Student: The site on this bacterial acyl carrier protein has a tryptophan on one helix, among greasy and acidic side chains. How does a small binder meet that surface?

The target sequence is: MDIKERVIQLIIEHLELAPADVVPEAHFIDDLGISSMDLWELVLVMEDEFGLEVPDEDLEKIGTIQDAINFITAHAEEK

The starting minibinder is: SVRESRLRLLRLLIMLYDYYRANGGEDEEVLNAIRDLIAEVLNNPRLTIKQIKQRIIEIIRMIKEALREAARAAQ

Predicted structure:
């Protein structure tokens, strides 16, 4: 399973969202309506899954699902 | 480093405590869970990053449930 598919799968599972809503251009807060708590939980889940860390300043730049995919893709490849 | 990672997770725990209180959180079981993990991170060097993350996830779920219950009670 590629990184994009795995990221989307984890988002659906942990945030209990409808799969049709979890599209790359969707904004976590503005479109999906998730809380800061949901975002913090998701970050920790992703860090564990992909073996990475998301510094606080980078987290502020992640607004859409595509932003998350890009971050994980870039940092998973740096290993 | 492991030390920097532990400090980042401690900062998150402090933010969760402040977030819960700012949203009217009064459940002492939740507040104690946060305080206890902070103390353990500071005092138990054998507590791993993976363990700390898992316990924070559990605390987040406790906070979400506690705030949902408070919202239902206010209706």
């Amino acid at each position: 399973m590629d990184i994009k598919e795995r990221v989307i799968q984890l988002i659906i599972e942990h945030l209990e969202l409808a799969p049709a809503d979890v599209v790359p251009e969707a904004h976590f807060i503005d479109d999906l309506g998730i809380s800061s708590m949901d975002l913090w939980e998701l970050v920790l889940v992703m860090e564990d899954e992909f073996g990475l860390e998301v510094p606080d300043e980078d987290l502020e730049k992640i607004g859409t699902i595509q932003d998350a995919i890009n971050f994980i893709t870039a940092h998973a490849e740096e290993k | 480093s492991v030390r920097e990672s532990r400090l980042r997770l401690l900062r998150l725990l402090i933010m969760l405590y402040d977030y819960y209180r700012a949203n009217g959180g009064e459940d002492e079981e939740v507040l104690n869970a946060i305080r206890d993990l902070i103390a353990e991170v500071l005092n138990n060097p054998r507590l791993t990053i993976k363990q700390i993350k898992q316990r924070i996830i559990e605390i987040i779920r406790m906070i979400k449930e506690a705030l949902r219950e408070a919202a239902r009670a206010a209706q």

Tutor: All structures and outcomes here are computed, and none is measured in an assay. Binder helices 1 and 3 cover that tryptophan, target W40, and its neighbours M37 and L44. Arginines and lysines on the binder pair with target D38, E41, E47, D48 and E53. Each trial is built on the best design so far and compared with it.

Student: What does M15V do in helix 1?

Tutor: It ranks about the same and is not kept. Valine rests against target W40 as methionine does, so a shorter greasy side chain seems sufficient.

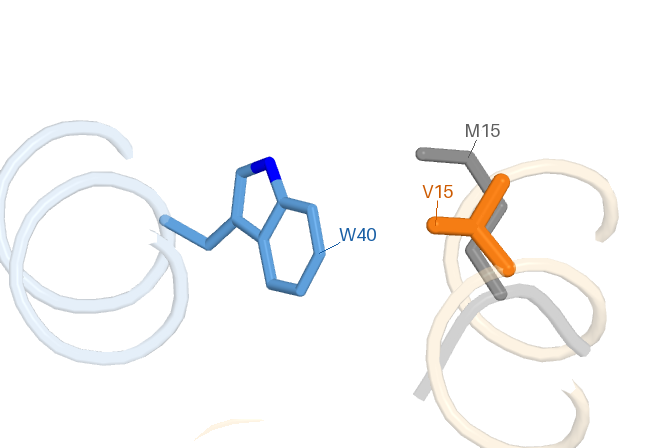
M15V beside target W40, with the old side chain gray, the new one orange and target residues blue. Dashes in these pictures mark polar contacts in a single prediction; the description keeps to bonds found in a majority of the models.

Student: And I60H, in helix 3?

Tutor: That is predicted to weaken binding and is dropped. Isoleucine lies across target M37, W40 and E41. Histidine touches M37 and D38 and hydrogen-bonds to E41, but leaves W40, while binder I56 and I57 lose target L44. A polar ring probably fits this greasy patch poorly.

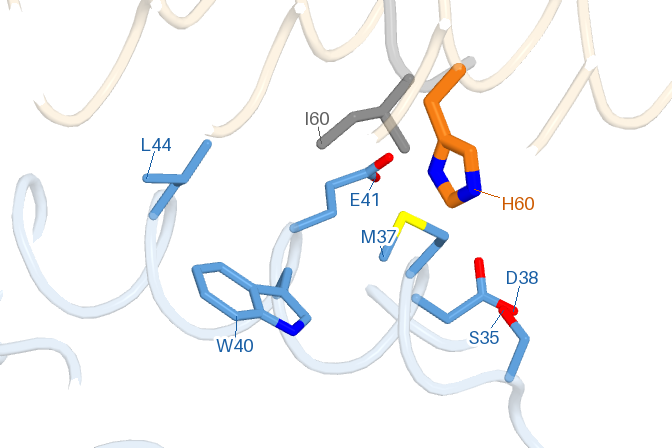
I60H among target M37, D38, W40 and E41.

Student: How about Y19M with I56Y?

Tutor: The pair ranks worse and is set aside. M19 retains the contact with target M37, and Y56 that with L44, but binder I60 comes off W40. Either change could be responsible.

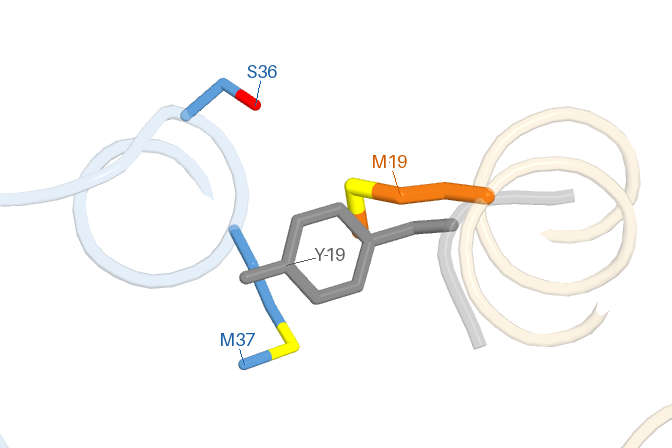
Y19M near target S36 and M37, with the old binder laid onto the new pose.

Student: What about R8N with K53Y?

Tutor: It comes out far behind in the prediction and is discarded. Binder R8 in helix 1 normally forms salt bridges with target E47 and E53, and binder K53 in helix 3 with E47. Both positive charges go, and the variant cannot be placed reliably, so their effects are inseparable here.

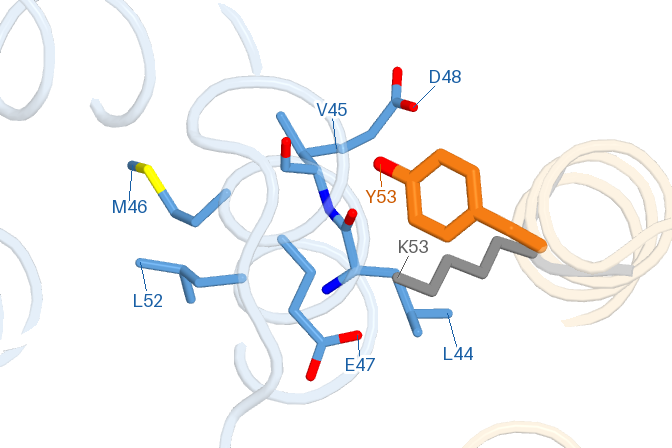
K53Y near target L44, E47 and D48, with the variant laid onto the earlier design's pose.

Student: What happens with K50S, in helix 3?

Tutor: The ranking hardly moves, so lysine stays. Its salt bridge to target D48 becomes a hydrogen bond from serine, suggesting that this position needs no charge.

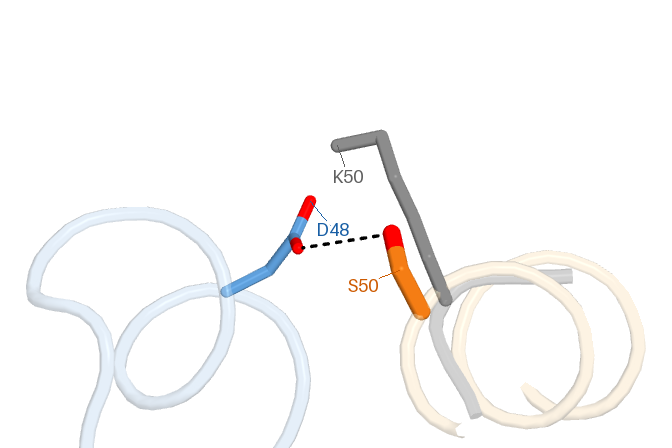
K50S beside target D48.

Student: And I57A?

Tutor: It is predicted to destabilize the complex and is not kept. Isoleucine leans on target L44, whereas alanine makes no lasting contact. Binder I60 also loses W40, and K50 loses D48. The larger side chain may help seat helix 3.

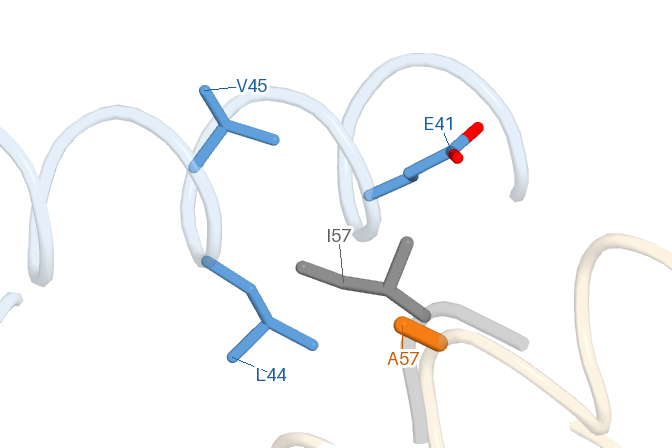
I57A near target E41, L44 and V45.

Student: What of Y19F with K50R?

Tutor: They rank about level, and neither is adopted. Phenylalanine keeps target M37 and adds W40, while arginine preserves the bridge to D48. Both changes largely conserve the chemistry.

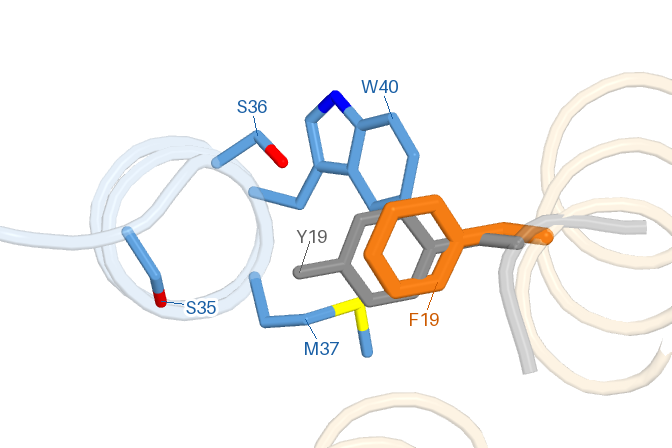
Y19F beside target M37 and W40.

Student: Suppose helix 1 takes M15Y and L16Y?

Tutor: That ranks worse and is dropped. Y15 gives up target W40 and only grazes S36 and M37. Y16 stays on M37 and hydrogen-bonds to the target backbone, but binder I60 loses M37 and W40. Two tyrosines may crowd the patch, though neither can be blamed individually.

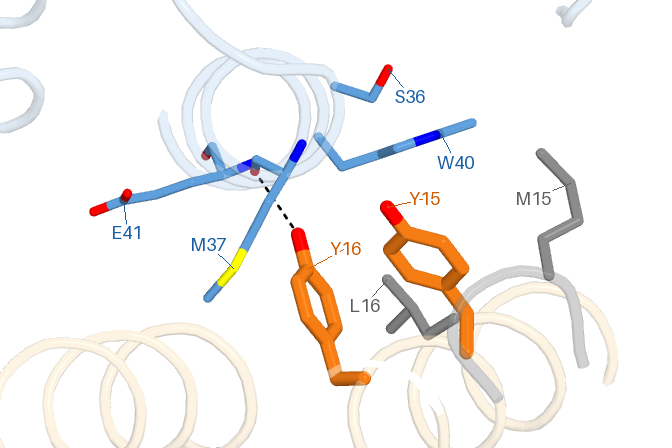
M15Y and L16Y near target S36, M37, W40 and E41.

Student: What does R8N do alone?

Tutor: It is predicted to weaken binding, so arginine stays. Asparagine is short and neutral, and loses the bridges to target E47 and E53 without replacing them.

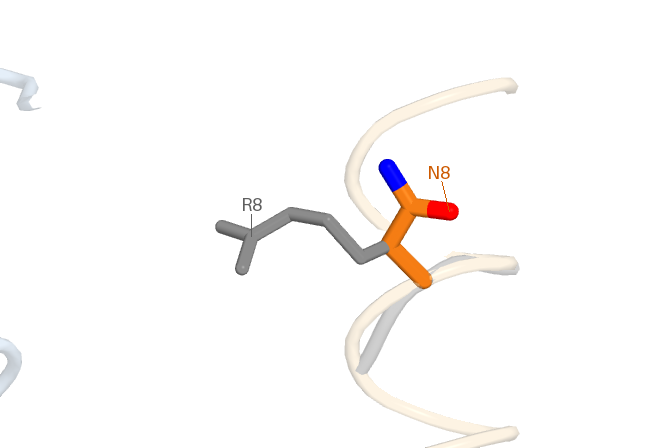
R8N, with the old binder laid onto the new pose and no target residue close enough to draw.

Student: And R8L?

Tutor: Leucine ranks far worse and is discarded. It too finds no stable contact. A greasy side chain presumably has little to offer these carboxylates.

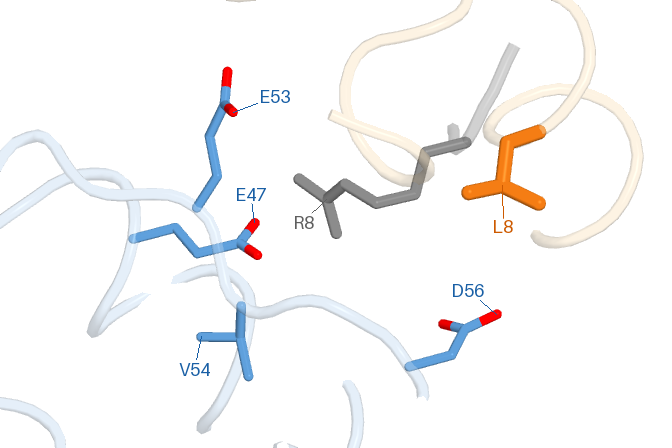
R8L near target E47, E53, V54 and D56.

Student: How does K50H with L67E fare?

Tutor: The pair comes out ahead in the prediction and becomes the best design so far. H50 only brushes target D48, but binder K53 and Q54 now engage that aspartate through a salt bridge and a hydrogen bond. At helix 3's other end, E67 skims target M37, where leucine has no regular contact. Binder I60 loses W40. The rearrangement around D48 may help, but neither change is isolated.

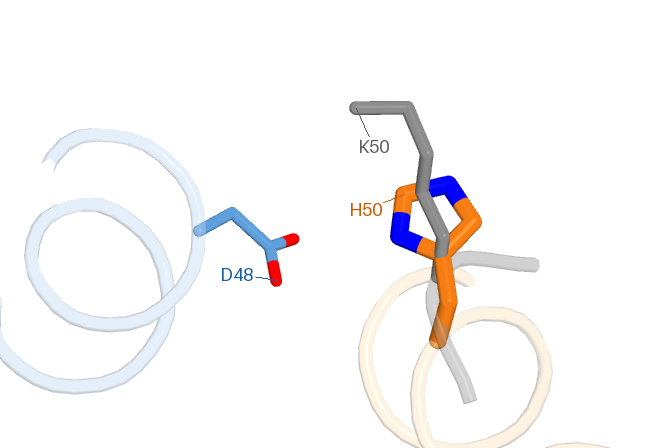
K50H beside target D48.

Student: From there, what about R8A with R61Y?

Tutor: That is predicted to weaken binding greatly and is not kept. In the current design, binder R8 bridges to target E47, hydrogen-bonds to the V54 backbone and lies against V54 and P55. Alanine loses all of this. In helix 3, Y61 trades arginine's bridge to target E41 for packing there and hydrogen bonds to H14 and E41. Losing R8 is a plausible cause, though R61Y may contribute.

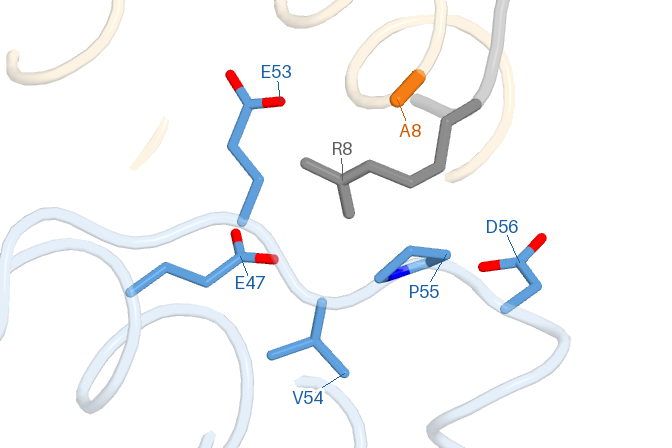
R8A near target E47, V54 and P55.

Student: And R8Y?

Tutor: It ranks far worse, so R8 remains. Tyrosine makes only glancing contact with target E47, V54 and D56, and binder K53 loses its bridge to D48. Size apparently cannot substitute for arginine's charge and hydrogen bonding.

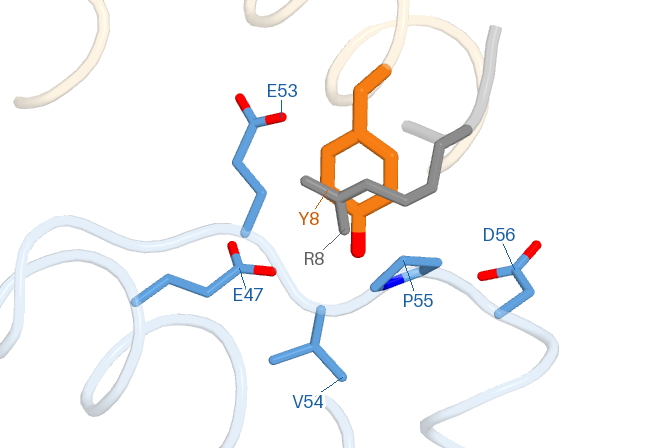
R8Y near target E47, V54 and D56.

Student: What does K64M do in helix 3?

Tutor: It comes out behind and is dropped. Lysine bridges to both target D38 and E41, while methionine scarcely meets them or M37. Their lengths are similar, so charge is probably what matters.

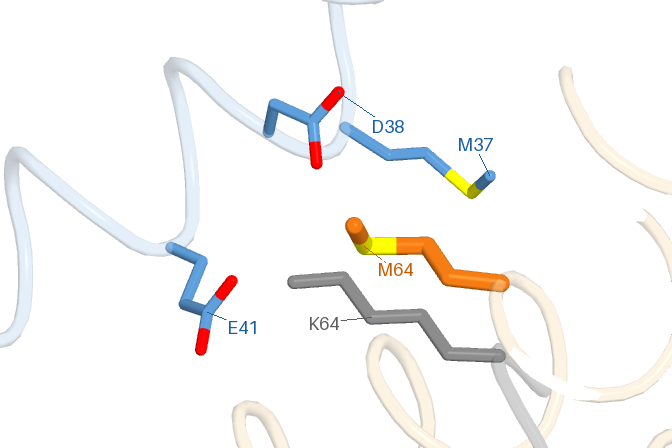
K64M beside target M37, D38 and E41.

Student: And R8I with K64L?

Tutor: Together they are predicted to destabilize the complex severely and are discarded. The model finds no dependable arrangement of the two proteins. Removing salt bridges from both ends of the site likely explains this, though each change's share is unknown.

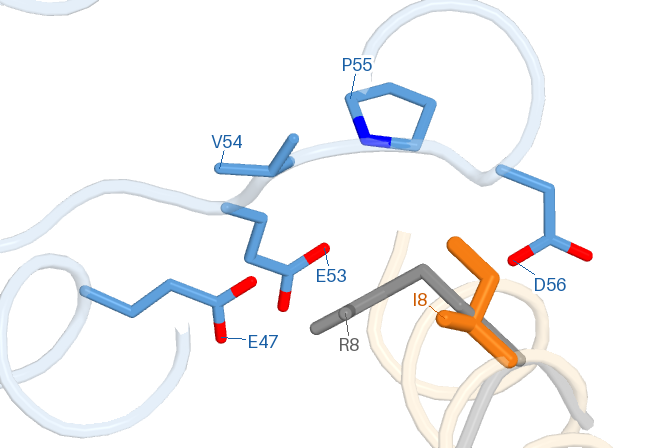
R8I near target E47, V54 and P55, with the variant laid onto the earlier design's pose.

Student: What about K53Y alone?

Tutor: It is predicted to strengthen binding and is carried forward. Lysine's bridges to target E47 and D48 give way to a ring lying across L44, E47 and D48, with a hydrogen bond to E47. Binder I57 gains target V45 and I60 regains W40, although M15 and Y19 lose W40 and R11 loses its bridge to target D56. Tyrosine seems suited to this boundary between greasy and acidic surface. The earlier pairing with R8N may therefore suffer mainly from losing arginine, though its background differs.

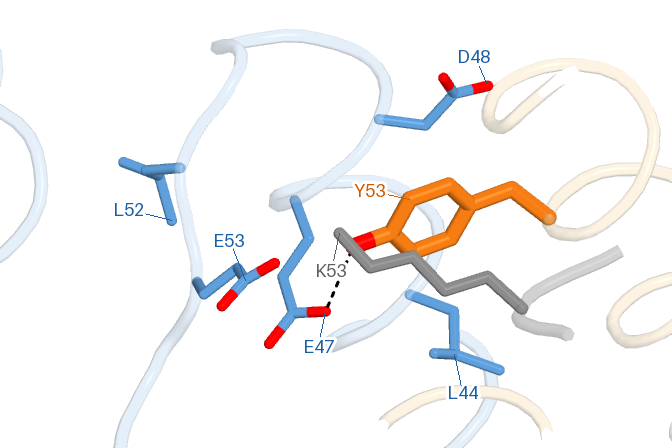
K53Y beside target L44, E47 and D48.

Student: And L16F with A70R?

Tutor: The pair ranks better and is kept. Leucine touches only target M37, while phenylalanine spans M37, W40 and L44, and binder M15 returns to W40. Position 70, in helix 3, has no consistent target contact before or after. The wider packing is the likelier explanation, but A70R could act indirectly.

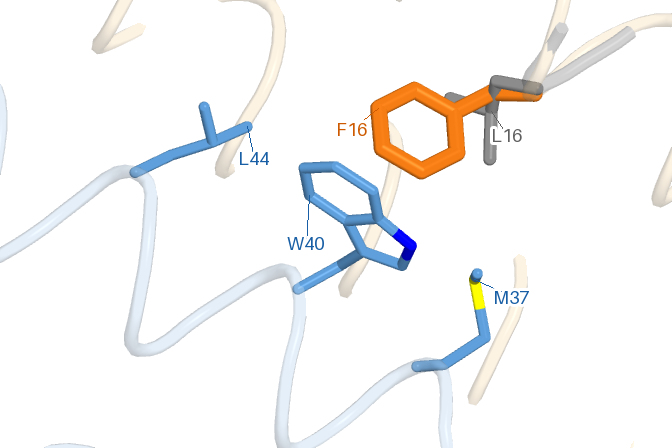
L16F beside target M37, W40 and L44.

Student: Which design is best overall?

Tutor: The one carrying L16F, K50H, K53Y, L67E and A70R. It ranks far better than the start, and its predicted interface is confident.

Its sequence is: SVRESRLRLLRLLIMFYDYYRANGGEDEEVLNAIRDLIAEVLNNPRLTIHQIYQRIIEIIRMIKEAERERARAAQ

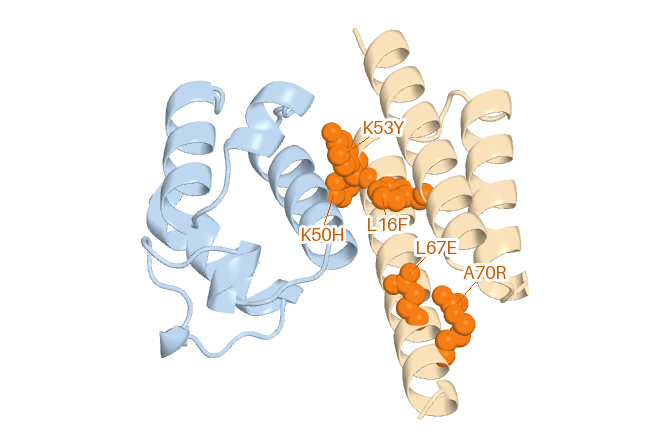
The whole final complex, with the target pale blue, the binder pale orange and side chains that differ from the start as orange spheres.

Student: So what does this target want from a binder?

Tutor: The predictions favor a greasy centre with positive charge on either side. Binder L12, M15, F16, Y19, I56, I57, I60 and I63 cover target M37, W40, L44 and V45. On the flanks, they favor binder R8 facing target E47 and E53, and K64 facing D38 and E41, with R61 also pairing with E41. Binder position 53 does better with tyrosine, which can both pack and hydrogen-bond, while position 50 accepts several polar side chains opposite target D48.

Above all, the predictions argue against replacing binder R8. They also disfavor removing the charge at 64, shrinking I57 to alanine, putting histidine at 60, or placing tyrosines at both 15 and 16.